# Reading the interface of a minibinder against a DsbA family oxidoreductase

The target, a DsbA family oxidoreductase from Pseudomonadota: MDKPKDNVNITFTSDFICPWCFVAERRLRAVAKDSGISLSVSYQPYELNPTMPAAGINRKIYRSTKFGSWEKSMALDAGTIEAAAEDPVEFNYDKILTTPNTRNAHRLVWFVGRHFPETLPDLVDRMFEGYFSSGIDIGNIDALATLAAKVGLDHDAVLALLRSDEGTKELIALEREAIDKGVRGVPHIQIGDAYLYGAESAERMRLALQAAANS

The starting minibinder, 92 residues long: GDEDENPAFFFSPEDQIFNQMAILIAMFKEIVKDAESKEERKREAREFMEDIEETFGIMIEAFEEEGDEEAAEIYKVAFEILLAFLEGYLDN

A model of the two together, with the target as the first chain:
């Protein structure tokens, strides 16, 4: 008879401009905490806009074009706020002026996951919160270095990394690997043998975590 | 579950590139419209086009290195069409 595991391995595929990725990340953390389960998360990159200019695009233009109108975009934003009302997330969409290129944010996640893995969950959470709650332009490398410093990373070392092209080809290879394995949307969450598509309910997450802990 | 219970972004690779082109064109038109001078318009338009060239180039190179010639060709053709449109728009 096997004892339940204290730790569960997660593969979390996401992009930082995806509001449902932020909801899923926060919801999963809360469910794991309530269940007494520690998480080991492998953060897999996905870029919703792999050809986004480095400076990003005005959010109103991006959203209006993508969804057909600014009015439709605002309705979708309101829908995310309503749907996530019970989750520990705060959306301040009025603070978000630019839809960023997320490549450098993902490159930072790649680097930190290799060298400072214990810091990575806090960094990822701060990136989501920085963008969605504080309106931080996470496409800006100085902003990214500042966020990294808040979790104890060396600001100037991070800035030097981000000014280089280190990790770019590795990141794109990781993104292709996810697609080859069948990922077709974000967030995509693997919990043990279970696959969760989208920001699935807390109950669904809890059942998947408990099953993985008991396997 | 239904969309209300399992929210996600769903991808069509073909729709993704067309949506990206439309967004880039919309932003370019805003740059041309909002520029304060002819010199600023030309400079900002060139900077935007150079940034696009770099990001498309990264994706094309990655697809070629992985042997995905179909994806690489789609991105090459999309970039050529996009650039021709932007240059023509800037000249008019």

The binder's N-terminal loop runs along target R184 to V186 and past C18, P19 and W20. Its helices cover the target's loop from L48 to P53, with target I61 and T65 on one flank and the positively charged K169 and R176 on the other.

All structures and changes in binding described here are computer predictions, not laboratory measurements. Each mutant carries substitutions in the binder and is compared with the current lead, initially the starting design.

## 1. D68G

Binder D68, in a loop after helix 2, rests against target R176 and forms a salt bridge with it. What happens with glycine here?

Result: Predicted binding is reduced, and the lead stays. G68 only grazes R176, so the missing charge pair is the likely cost, although glycine may also loosen the loop.

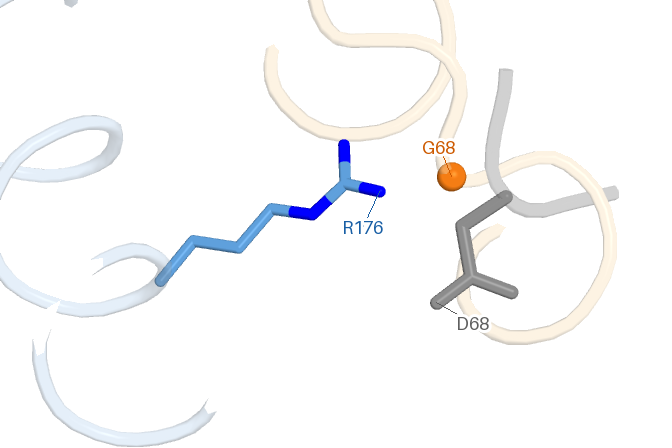
D68G beside target R176, with the old side chain in gray, the new residue in orange and the target in blue. In every panel, a dashed line is a polar contact in that particular model; the discussion ignores those that don't recur across predictions.

## 2. A8P and F11M

In the binder's N-terminal loop, A8 brushes target V186, P187 and G198. Binder F11 lies against target Y46, L48, R184 and G185, with a backbone hydrogen bond to R184. How do proline and methionine compare?

Result: Predicted binding is essentially unchanged, and neither is kept. P8 has no stable contact, M11 only skims R184, and binder P7 and F9 lose their packing against target C18 to W20. The contacts do not explain why this costs so little.

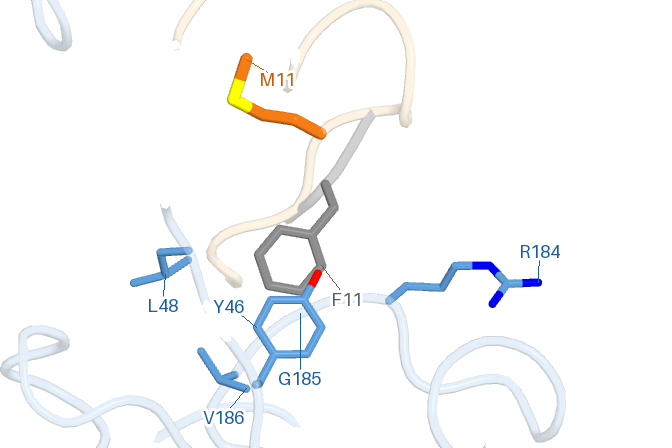
F11M with target Y46, L48, R184, G185 and V186.

## 3. A22S

On helix 1, binder A22 just reaches target T65. Does adding a hydroxyl matter?

Result: The mutant scores level with the current lead and is set aside. S22 remains at the margin of T65, apparently gaining no partner, while binder F11 slips off target L48.

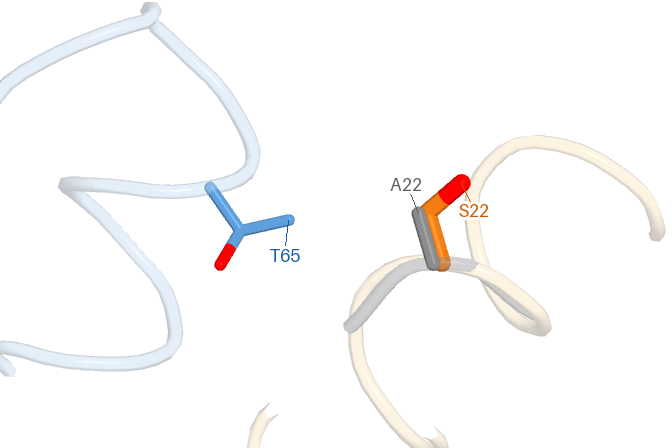
A22S next to target T65.

## 4. E61D

Binder E61, on helix 2, forms a salt bridge with target K169. What does a shorter acid do?

Result: There is no clear predicted change, and E61 stays. D61 makes no lasting contact, suggesting that this bridge contributes little.

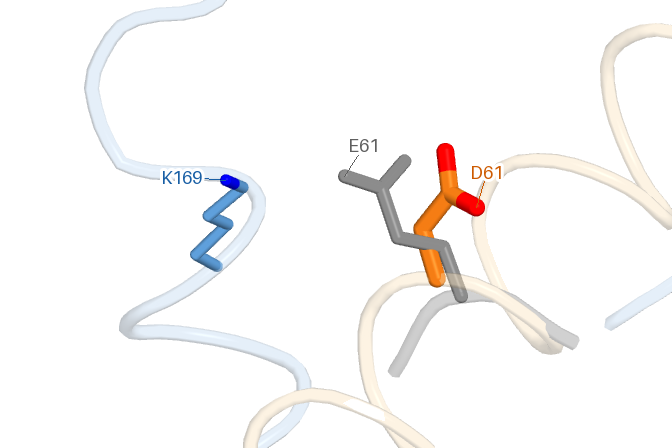
E61D and target K169.

## 5. D68N

Asparagine resembles aspartate but is neutral. How does it fare at binder D68, which pairs with target R176?

Result: This is a predicted loss, so D68 remains. N68 has no stable contact, and binder F63 also leaves R176. Together with D68G, this suggests that the negative charge matters.

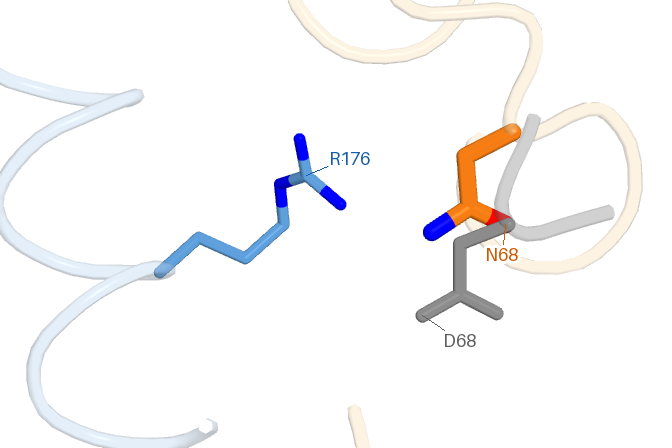
D68N and target R176.

## 6. M59K and E61K

On helix 2, binder M59 leans on target P50, and binder E61 pairs with target K169. What follows when both become lysine?

Result: Predicted binding holds steady, and the lead is retained. K61 loses the bridge, while K59 forms one with target E175 but sits near the like charge of target R103. Binder T55 moves its hydrogen bond from the backbone of target T51 to M52. Gains and losses may cancel.

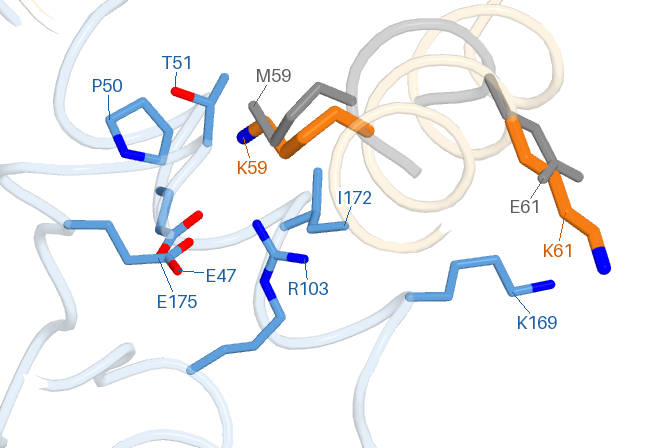
M59K and E61K among target E47, P50, T51, R103, K169, I172 and E175.

## 7. F9Y and E65K

Binder loop residue F9 contacts target C18, P19 and L48 and pairs backbones with V186. On helix 2, binder E65 bridges to target K169. What comes of adding a hydroxyl to one and reversing the other's charge?

Result: The pair scores about the same as the current lead and is not adopted. Y9 keeps those contacts and adds target W20, while K65 lies against K169 despite their like charges. Either both effects are small or they offset each other.

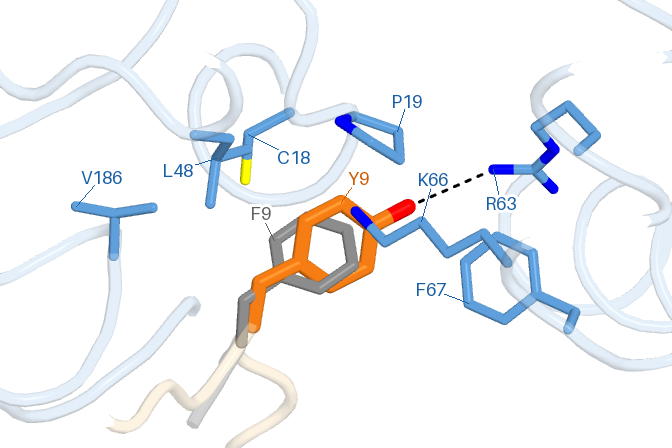
F9Y with target C18, P19, L48, R63, K66, F67 and V186.

## 8. Q16E and A26F

On helix 1, binder Q16 hydrogen-bonds to the backbone of target L48 and rests on P50. Binder A26 lightly touches target I61 and T65. How do an acid and an aromatic ring fare?

Result: Predicted binding is greatly reduced, and both are discarded. The mutant cannot be placed reliably on the target. Glutamate cannot donate a hydrogen bond as glutamine does, and phenylalanine may crowd the target's helix, so either could be responsible.

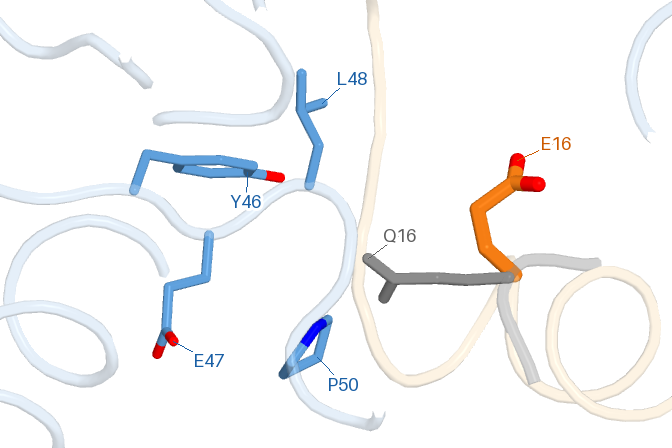
Q16E with target Y46, E47, L48 and P50.

## 9. F9W and E30I

Binder F9 sits against target C18, P19 and L48, and binder E30, on helix 1, meets target I61. What do tryptophan and isoleucine change?

Result: Predicted binding is about the same, so neither carries forward. W9 additionally reaches target I17, K66 and F67, and I30 stays on I61. Binder T55 and E61 gain packing against target P53 and K169, respectively. More contact need not mean a predicted gain.

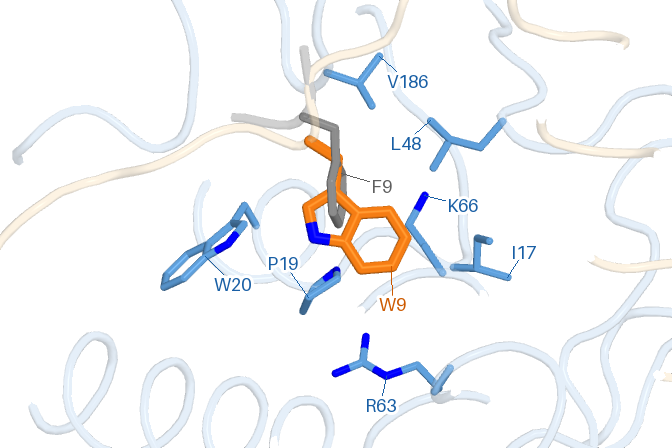
F9W among target I17, P19, W20, L48, R63, K66 and V186.

## 10. F48R

Binder F48, on helix 2, lies against target P53. What is the effect of arginine?

Result: The mutant scores far below the current lead and is dropped. No dependable bound arrangement emerges. Aromatic rings suit proline's nonpolar surface, and a charge here probably disrupts that contact or the packing of the binder's own helices.

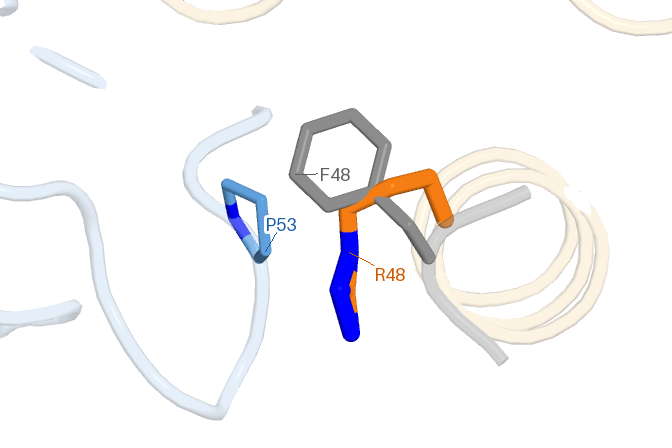
F48R near target P53, with the mutant laid onto the earlier design's pose.

## 11. E65R and D68E

Binder E65 and D68 form salt bridges with target K169 and R176, respectively. What if the first turns positive and the second grows longer?

Result: Predicted binding falls, and the lead stands. E68 preserves its bridge, R65 merely rests against K169, and binder F9 loses its packing with target C18, P19 and L48. The loss cannot be assigned to either substitution alone.

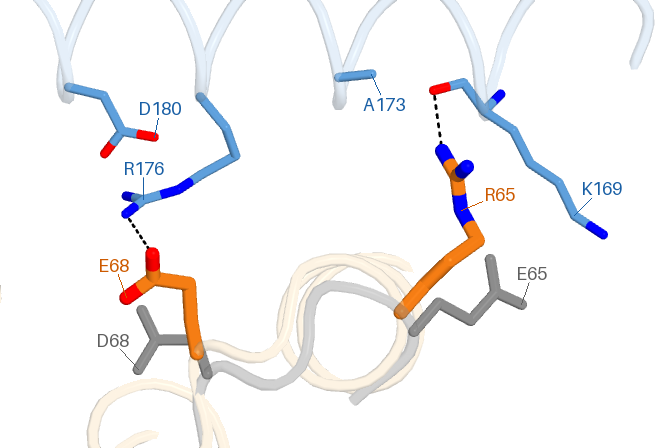
E65R and D68E with target K169, A173, R176 and D180.

## 12. T55S

On helix 2, binder T55 touches target T51 and hydrogen-bonds to its backbone. What does removing a methyl group do?

Result: Predicted binding is improved, and this mutant becomes the current lead. S55 keeps both interactions, perhaps fitting more easily against the target's loop, though the contacts show no clear cause. Binder F9 again leaves target C18, P19 and L48, so that packing appears dispensable.

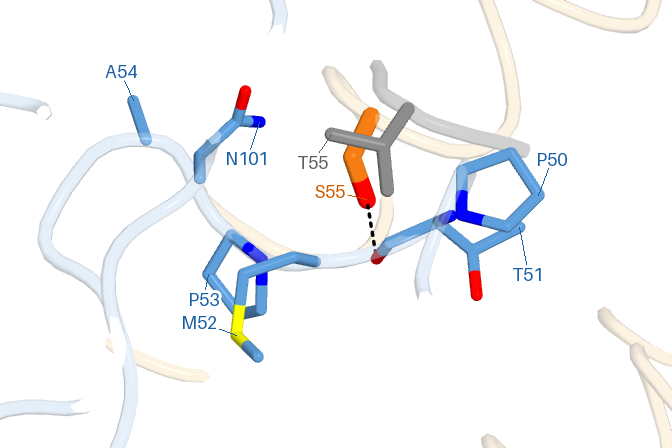
T55S with target P50, T51, M52, P53, A54 and N101.

## 13. F10I and E30Q

Binder loop residue F10 rests on target R184, and binder E30 on target I61. How do a branched side chain and a neutral amide compare?

Result: The pair brings a predicted gain and joins T55S in the lead. I10 nestles among target Y46, V183, R184 and G185, forming a backbone hydrogen bond with R184. Binder A8 now pairs backbones with target V186, and binder P7 meets target G185 and Y197. Q30 still touches I61. The reseated loop is a plausible cause, but neither substitution is tested alone.

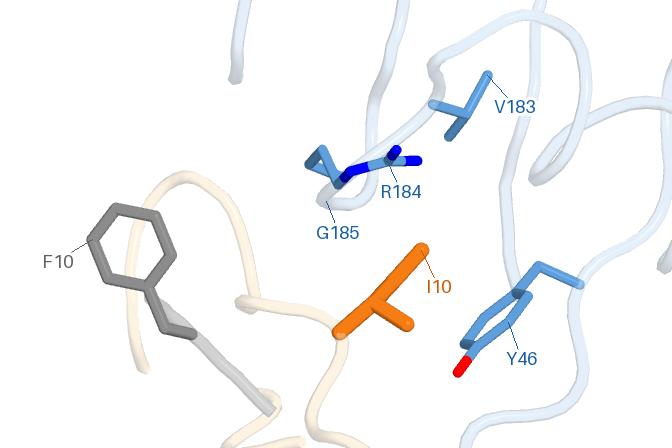
F10I with target Y46, V183, R184 and G185, the old binder laid onto the new pose.

## 14. I58M

Binder I58, on helix 2, makes only glancing contact with target R103, T168 and I172. What does methionine's longer reach do?

Result: The mutant scores below the current lead, so I58 stays. M58 settles against R103, and binder E66 against target R176. These added contacts leave the loss unexplained.

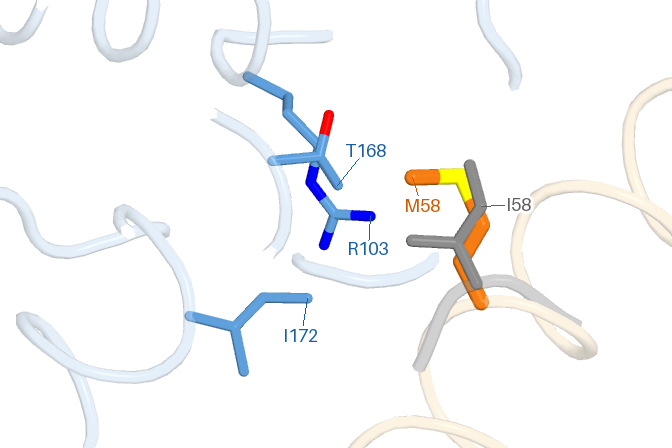
I58M with target R103, T168 and I172.

## 15. A71L

Binder A71, on helix 3, has no consistent contact with the target. Does leucine make a difference?

Result: Predicted binding improves, and A71L is kept. L71 only brushes target R176, which hardly explains the gain; it may steady the binder near D68.

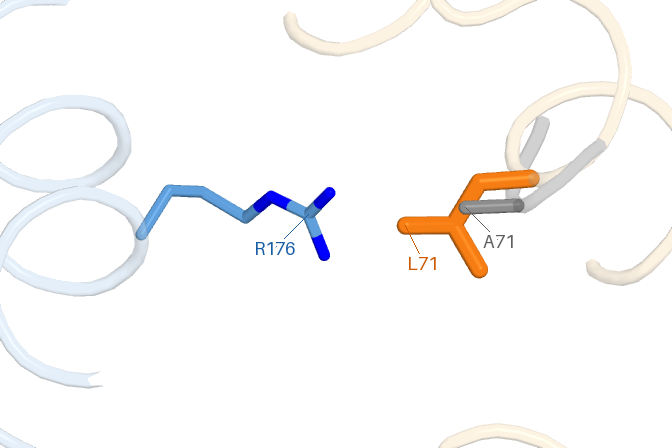
A71L near target R176.

## The best design and what the target favors

The best design combines F10I, E30Q, T55S and A71L: GDEDENPAFIFSPEDQIFNQMAILIAMFKQIVKDAESKEERKREAREFMEDIEESFGIMIEAFEEEGDEELAEIYKVAFEILLAFLEGYLDN

It scores far above the starting design, and its interface is predicted with confidence.

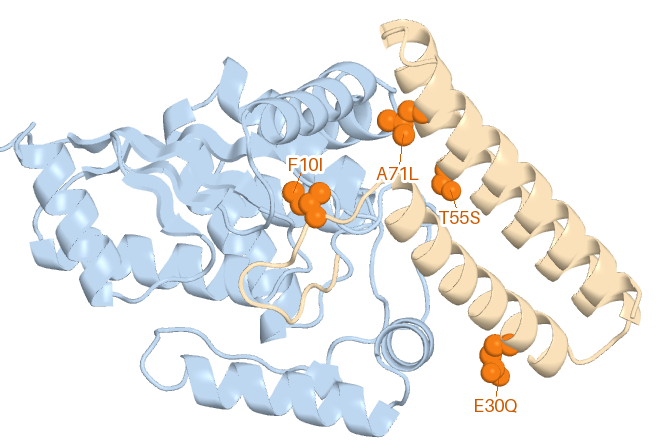
The final complex, with the target in pale blue, the binder in pale orange and the substituted side chains as orange spheres.

The predictions favor a binder loop that pairs backbones with target R184 and V186, here through A8 and the branched, nonpolar I10. Larger rings at binder position 9 bring no evident benefit in the pairs tried. In the final model, the acidic binder residues E3 and D4 also bridge to target R63, though neither is tested.

Around target L48 to P53, the predictions favor an aromatic ring at binder position 48, a small hydroxyl at 55 and probably a hydrogen-bond donor at 16. Near target R176, they favor aspartate at binder position 68 and leucine at 71, while individual salt bridges to target K169 seem to matter less.

The binder substitutions they disfavor are arginine at 48, glycine or asparagine at 68, methionine at 58, and the combinations Q16E with A26F and E65R with D68E.